# Substitutions in a nanobody designed against an SMI1/KNR4 family protein

The target was an SMI1/KNR4 family protein from Lachnospiraceae, possibly a single domain of it.

Target sequence: MSIEWKYKIDLVDGAIANVSNKYGVKIPEDLVKLLEKANGATPSKTKFMVKVDEKLLGAILSFNPEEREADSFDTAMMMNFDKNILPFGIDPFGNYICYNVNSGHIVFFDHEENATIDIAENLKDFINMLYE

Starting nanobody, numbered sequentially along the chain: EVQLVESGGGLVQAGGFLRLSCELRGSTIGRYALAWFRQAPGKEREFVAGMVLVTYYAEFVKGRFTISRDNAKSTVYLQMSSLKPEDTAIYFCARSRGFKLSSSEESYYYWGRGTQVTVSS

The predicted pose of the binder on its target:
């Protein structure tokens, strides 16, 4: 059973370049490919385990400028993440799922603890661990 | 063009029940946090209940109210039971911009006109 992405908001032309210039970051190529099919979208499988804790992926952030119909990368970047941490997903509680561009790992950012927890070794493994 | 239309309010005796409905026209509901707020005369608007993947209730309604939704009808519901005179208010439904569930009204961009609930003693 492959994951389905509902309610995608098409990336506007130049959205990735705009984000890269605005924040001085490079968006990893595998993340760009995910955004091409899932920008702003909700997954058909939302749950994943971090050790014994069940966590949620509610939606992929929208990387479009001035986004008004989804949670956005621009809003998430207000959290002052470390330079190497790119948020790309959100849960219902305001926590973020992030890409560590140095390690390639996917990490969970707990906004209450202001701390990251390792989830997966890469984006593909993260997507494959999602369940209903 | 997003429009939220509440219905189901009315006069009910204490201990009674009501089911409020809110139809969202011009919008899907599956990707948004949806909430009910209420405003009693002379008081500020306050959060009642909200949902997206999870549900959250204000403490003063816990165990008495249930929020639910029907994605195919683009409709959110508030089932109210064990009603008290203190529940008398105009009830508003609201849709957020995204997936984050919040008790703050500032997180909700679209609002209905409200439906009156009056609970007599």
């Amino acid at each position: 059973m492959s994951i389905e992405w509902k309610y995608k908001i098409d990336l506007v032309d130049g959205a990735i370049a705009n984000v890269s210039n605005k924040y001085g970051v490079k968006i990893p190529e595998d993340l760009v490919k995910l955004l091409e099919k899932a920008n702003g979208a909700t997954p058909s499988k939302t749950k994943f385990m971090v050790k014994v804790d069940e966590k949620l992926l509610g939606a992929i952030l929208s990387f479009n400028p001035e986004e008004r119909e989804a949670d956005s990368f621009d809003t998430a970047m207000m959290m002052n993440f470390d330079k190497n941490i790119l948020p790309f997903g959100i849960d219902p509680f305001g926590n973020y799922i992030c890409y560590n561009v140095n390690s390639g790992h996917i990490v969970f950012f707990d906004h209450e603890e202001n701390a990251t927890i390792d989830i997966a070794e890469n984006l593909k493994d993260f997507i494959n661990m999602l369940y209903e | 063009e997003v429009q939220l239309v509440e219905s189901g309010g009315g006069l009910v005796q204490a201990g009674g029940f009501l089911r409020l409905s809110c139809e969202l026209r011009g919008s899907t509901i599956g990707r948004y946090a949806l909430a009910w707020f209420r405003q009693a005369p002379g008081k500020e608007r306050e959060f009642v209940a909200g949902m997206v993947l999870v549900t959250y209730y204000a403490e003063f309604v816990k165990g008495r109210f249930t929020i639910s939704r029907d994605n195919a009808k683009s409709t959110v519901y508030l089932q109210m039971s064990s009603l008290k005179p203190e529940d008398t208010a105009i009830y508003f439904c609201a849709r957020s911009r995204g997936f984050k569930l919040s008790s703050s009204e500032e997180s909700y961009y679209y609002w209905g006109r409200g439906t009156q609930v009056t609970v007599s003693s």

Every structure and every effect on binding described here was computed, and none was measured.

1. The first mutant carried Y110→T in the nanobody's CDR3, where the tyrosine hydrogen-bonded to the target's E69. The substitution was predicted to make the nanobody bind worse, so the starting design remained the running best. The mutant could not be placed on the target with confidence, leaving its contacts unknown. Threonine keeps a hydroxyl, but probably holds it too close to the backbone to reach the glutamate.

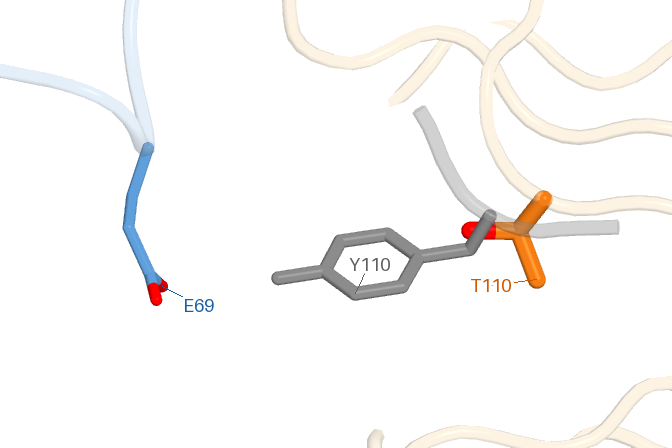
Y110→T near the target's E69, with the old side chain in gray, the new one in orange and target residues in blue. Only one of the repeated predictions is pictured each time, with dashes for its possible hydrogen bonds; the text goes by what most predictions agree on, which may be fewer bonds.

2. Next came F99→I and Y109→A together, both in CDR3. F99 lay against the target's T42, G58, A59 and P92 and made a backbone hydrogen bond to D71, while Y109 had no lasting contact. My read of the prediction was a probable gain in affinity, and this became the running best. I99 kept G58, A59 and the D71 bond, and A109 stayed clear of the target. The binder's T28 loosened from the target's Y7, and its R97 no longer sat close to the like-charged R68. Less repulsion may have helped, but neither substitution can be credited alone.

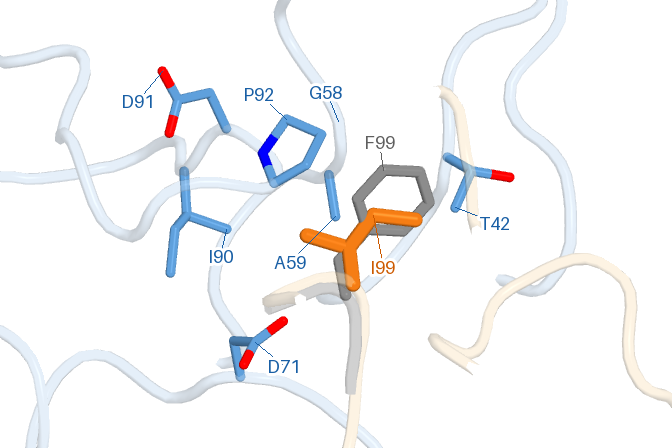
F99→I among the target's T42, G58, A59, D71, I90 and P92.

3. In CDR2, V54→I lengthened a side chain that rested on the target's P92 and F93. Against the running best, predicted affinity was similar, and valine stayed. Isoleucine touched the same two residues, so its extra carbon apparently found little more to cover.

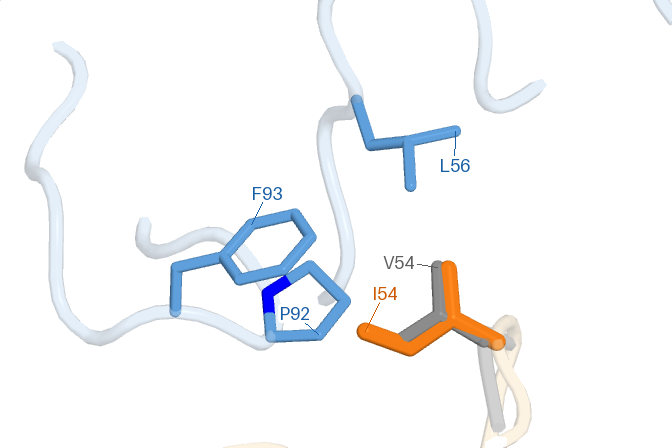
V54→I beside the target's L56, P92 and F93.

4. This mutant paired R97→K with L101→Q in CDR3. Both original residues made backbone-to-backbone hydrogen bonds, R97 with the target's A70 and L101 with its P92. The pair was predicted to weaken binding and was dropped. Q101 kept its bond, whereas K97 only grazed R68, E69 and A70. The loop may have shifted, or the polar glutamine may have been a poor replacement for leucine; the two effects could not be separated.

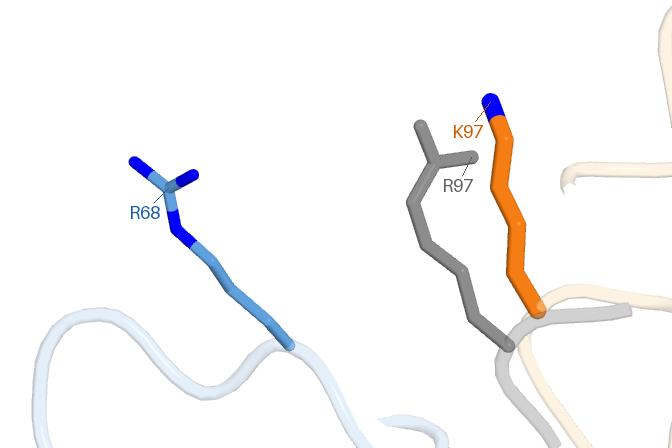
R97→K next to the target's R68.

5. In CDR1, T28→I replaced a threonine that only brushed the target's Y7. The computed result pointed to a gain in affinity, and the mutant became the running best. I28 now lay against Y7. A larger, fully nonpolar side chain probably suited the aromatic ring better than a small one bearing a hydroxyl.

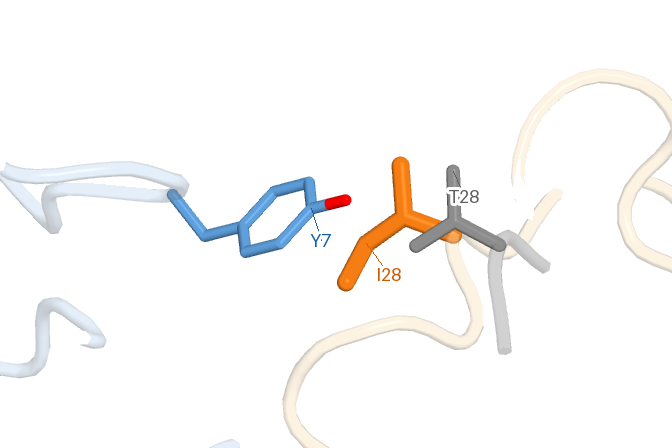
T28→I beside the target's Y7.

6. Back in CDR2, V54→M changed a valine that, in the running best, leaned on the target's F93. Predicted affinity came out lower, and valine was retained. Methionine reached both P92 and F93, so the contacts did not explain the loss. Perhaps a long, flexible chain costs more to hold in place than a compact, branched one.

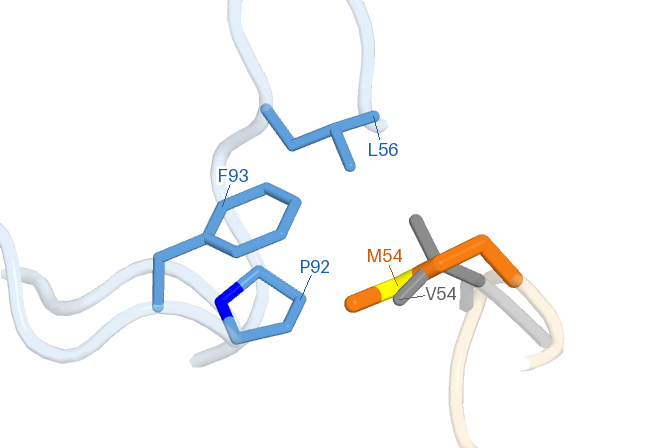
V54→M beside the target's L56, P92 and F93.

7. G98→A added a methyl group in CDR3, where the glycine made only glancing contact with the target's D71. The nanobody was predicted to bind far worse, and glycine stayed. Alanine touched D71 just as lightly, which left the size of the loss unexplained. Glycine can adopt backbone angles that strain other residues, and the loop may need that freedom between positions 97 and 99, which both hydrogen-bonded to the target.

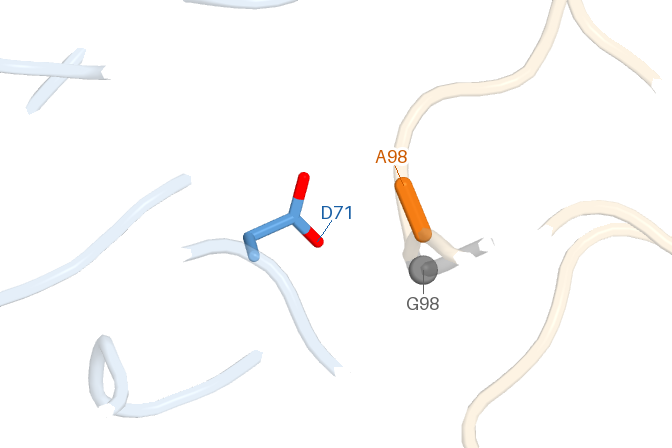
G98→A near the target's D71.

8. Y56→L altered a CDR2 residue of the binder that had no persistent contact with the target. I read the prediction as a likely gain in affinity, and this became the running best. Leucine made no lasting contact either, but the nearby V54 regained its contact with the target's P92. Any benefit was presumably indirect, perhaps through the way CDR2 settled.

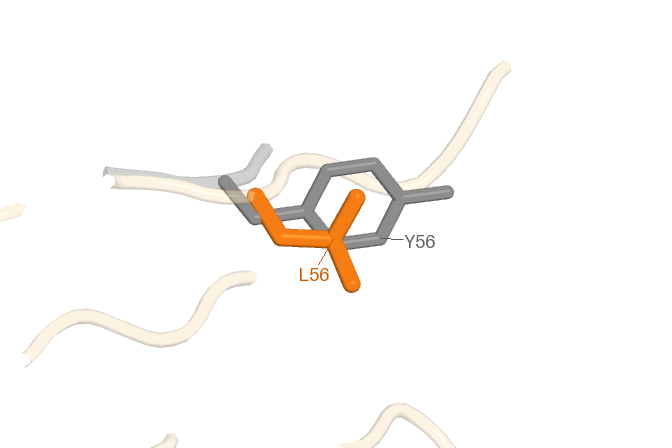
Y56→L, with no target residue close enough to be drawn.

9. The next mutant combined L53→V in CDR2 with Y110→I in CDR3. L53 rested on the target's T46 and P92, and Y110 hydrogen-bonded to E69. Relative to the running best, predicted affinity was far lower, and neither substitution was kept. V53 merely skimmed the target's L56 and P92, and I110 had no hydroxyl to offer E69. The binder also lost the contacts of R31 with T42 and I99 with I90, along with R97's bond to A70. Shortening two contact residues probably loosened the wider interface, though each one's share was unknown.

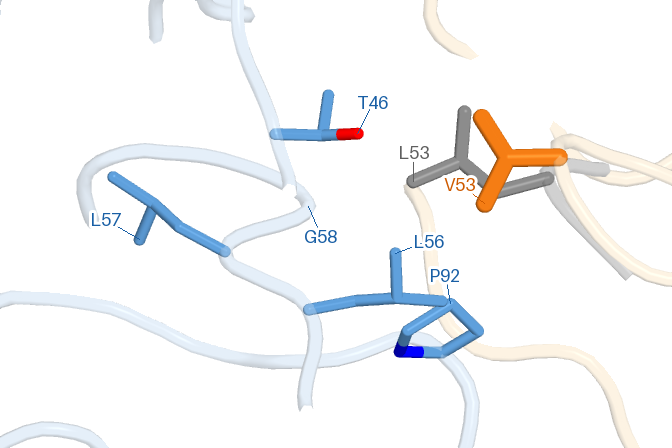
L53→V among the target's T46, L56, L57, G58 and P92.

10. In CDR1, G30→A replaced a glycine lying at the fringe of the target's Y7 and T42. The substitution was predicted to weaken binding and was set aside. Alanine did settle against Y7, but the binder's R31, L53 and I99 lost touch with T42, T46 and I90, respectively, and R97 again approached the positively charged R68. The methyl group may have nudged the whole nanobody, gaining a local contact at the expense of others.

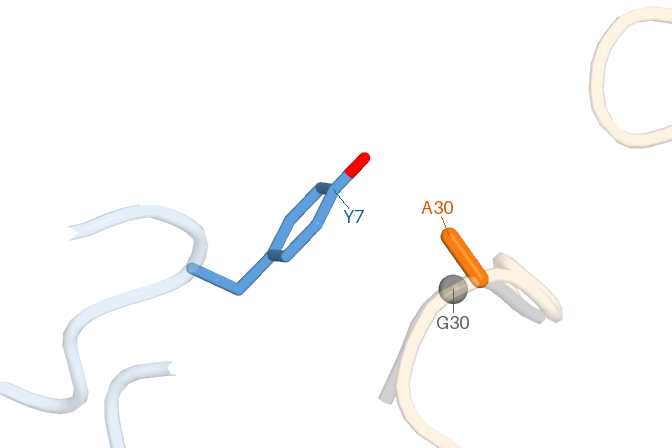
G30→A beside the target's Y7.

11. R95→W, at the base of CDR3, changed the arginine that formed a salt bridge with the target's E69. My read of the model was a large loss in affinity, so the running best stood. Tryptophan found no stable partner on the target. The binder's Y32 gained contact with Y7, but R31 lost its hold on Y7 and I9. A bulky, neutral ring could not replace the charge pairing and seems to have disturbed CDR1 too.

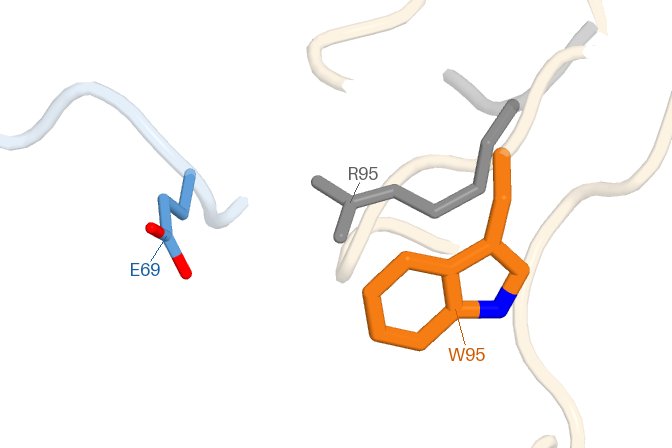
R95→W near the target's E69.

12. V54→I returned, this time with Y108→F in CDR3. V54 sat against the target's P92 and F93, while Y108 had no regular contact. Predicted affinity was about level with the running best, and neither substitution was carried forward. I54 kept both contacts and F108 made none. This agreed with the earlier isoleucine mutant and suggested that the hydroxyl of Y108 mattered little.

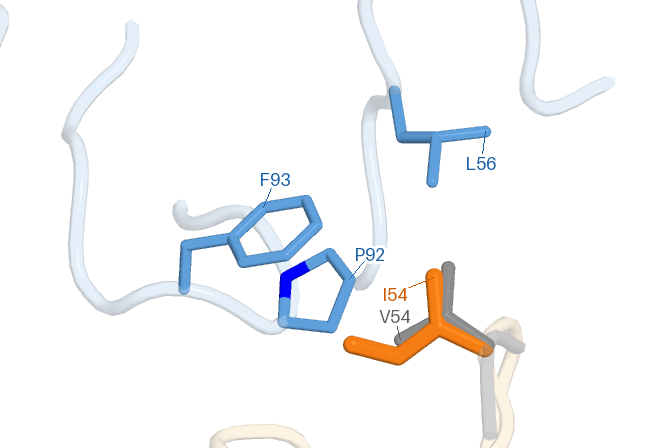
V54→I, from the mutant also carrying Y108→F, beside the target's L56, P92 and F93.

13. R95→Y put a ring with a hydroxyl in place of the arginine paired with the target's E69. This was predicted to make the nanobody bind much worse, and arginine stayed. Y95 did not engage the target. The binder's R31 and Y110 also lost their hydrogen bonds to E69, and R31 left T42. With both aromatic replacements faring badly, the salt bridge looked like an anchor for the surrounding contacts.

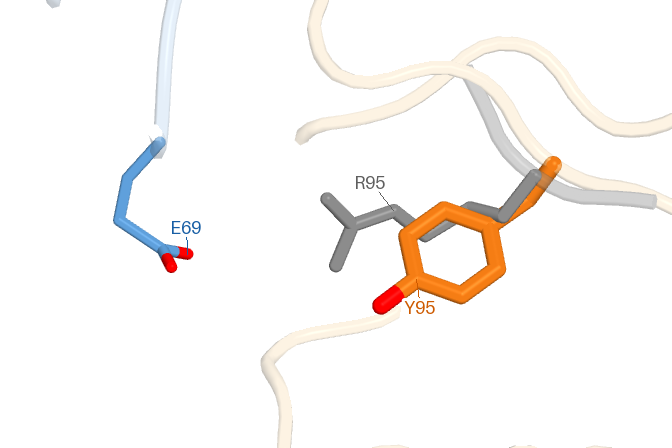
R95→Y near the target's E69.

14. V54→Y brought an aromatic ring to the CDR2 position that touched the target's P92 and F93. The prediction suggested a loss in affinity, and valine was kept. Tyrosine still met both residues, but the binder's R31 lost contact with T42. Taken with isoleucine and methionine, this suggested a site that suits compact, branched side chains and gains nothing from greater reach.

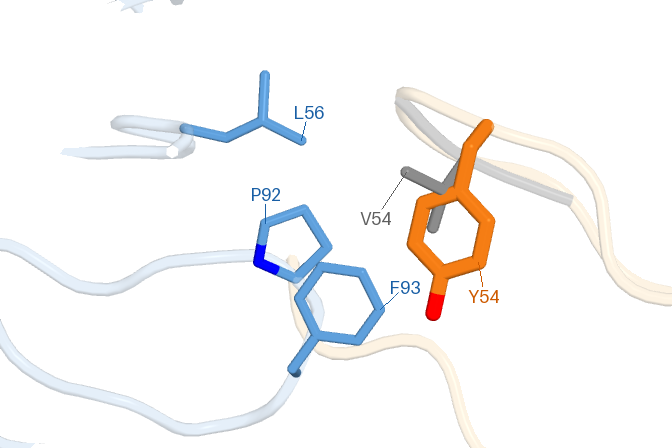
V54→Y beside the target's L56, P92 and F93.

15. S104→A removed a hydroxyl from a CDR3 residue with no sustained target contact. Computed affinity was similar to that of the running best, which stayed unchanged. Alanine also remained away from the target, and the hydroxyl appeared to do little for the interface.

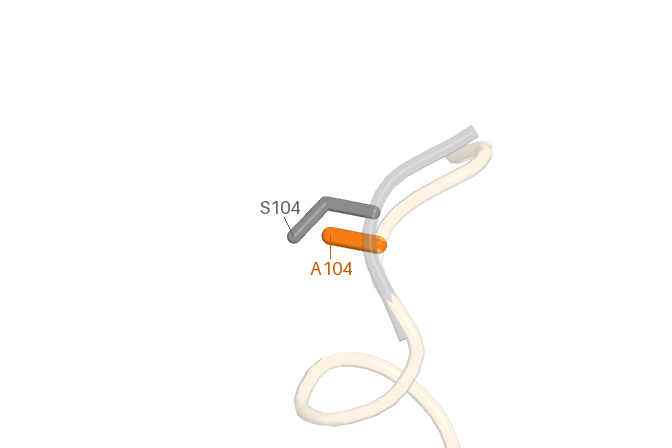
S104→A, with no target residue close enough to be drawn.

16. R97→M exchanged a CDR3 arginine that hydrogen-bonded to the backbones of the target's R68 and A70. The nanobody was predicted to bind no differently, and arginine was retained. Methionine lay against R68 without those bonds, and the binder's Y110 lost its bond to E69. Nonpolar contact and the removal of a positive charge near R68 may have offset the losses. Position 97 did not appear to need its charge.

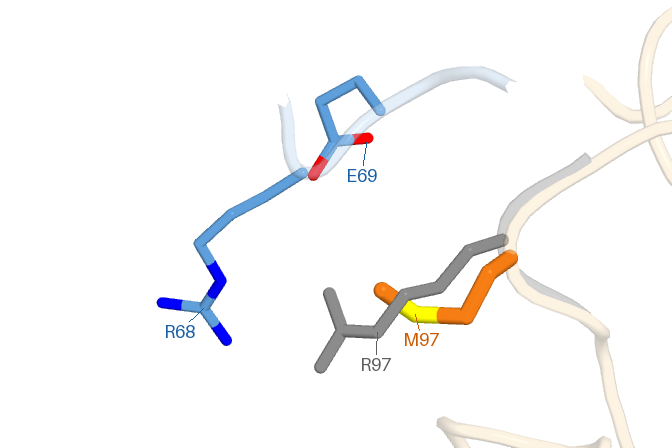
R97→M beside the target's R68 and E69.

17. In CDR1, Y32→V replaced a tyrosine that lay against the target's E69 and hydrogen-bonded to both its side chain and its backbone. I took the computed result as a probable loss in affinity, and tyrosine stayed. Valine made no consistent contact, and the neighbouring R31 lost T42 and its own bond to the E69 backbone. Valine was probably too short and nonpolar to serve the glutamate or support R31.

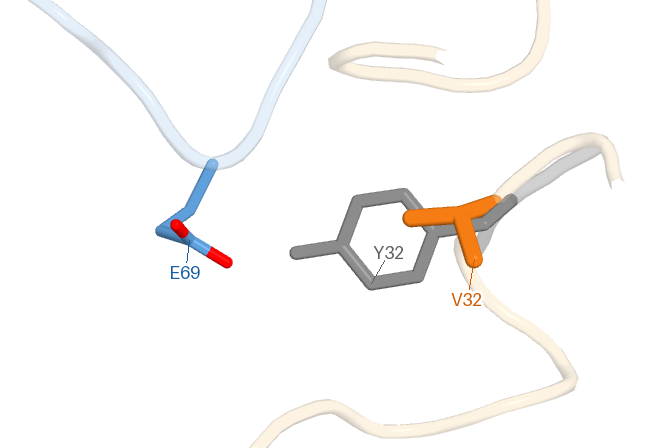
Y32→V near the target's E69.

18. Y110→N put an amide in place of the CDR3 tyrosine that hydrogen-bonded to the target's E69. Predicted affinity was lower than for the running best, and the substitution was discarded. Asparagine did not hold on to the target, and the binder's R31 and I99 lost T42 and I90, respectively. As with threonine, polarity alone seemed insufficient without tyrosine's length and ring.

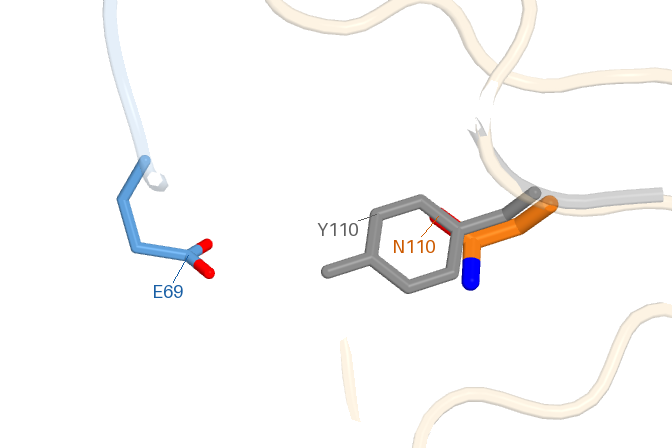
Y110→N near the target's E69.

The best design overall was mutant 8, carrying T28→I, Y56→L, F99→I and Y109→A. It was predicted to bind far better than the starting nanobody, with a confidently modelled interface.

Final sequence: EVQLVESGGGLVQAGGFLRLSCELRGSIIGRYALAWFRQAPGKEREFVAGMVLVTLYAEFVKGRFTISRDNAKSTVYLQMSSLKPEDTAIYFCARSRGIKLSSSEESYAYWGRGTQVTVSS

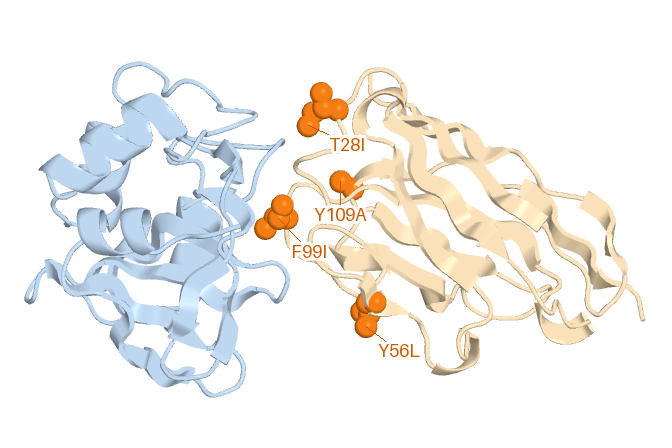
The final complex, with the target in pale blue, the binder in pale orange and the side chains that differ from the start as orange spheres.

So what did this target want? Above all, the predictions favored surrounding its loop residue E69 with polar partners: a positive arginine at binder position 95 and long, hydrogen-bonding tyrosines at 32 and 110. The binder's R31, never itself varied, bonded to the backbones of E69 and Y7 and also touched I9, T42 and A70.

Elsewhere, the predictions favored nonpolar side chains of moderate size. The binder's I28 met the target's Y7, V52 and L53 gathered around P92, and valine or isoleucine at 54 covered P92 and F93. I99 lay on the strand residues G58, A59 and I90, although it was only tested together with A109. CDR3 added backbone hydrogen bonds from positions 97, 99 and 101 to the target's A70, D71 and P92, with K100 resting on G94. Leucine was preferred to tyrosine at binder position 56, despite making no direct contact.

The predictions argued against aromatic rings at 95, shorter side chains at 32 or 110, methionine or tyrosine at 54, and even an added methyl group on the binder's G30 or, especially, G98.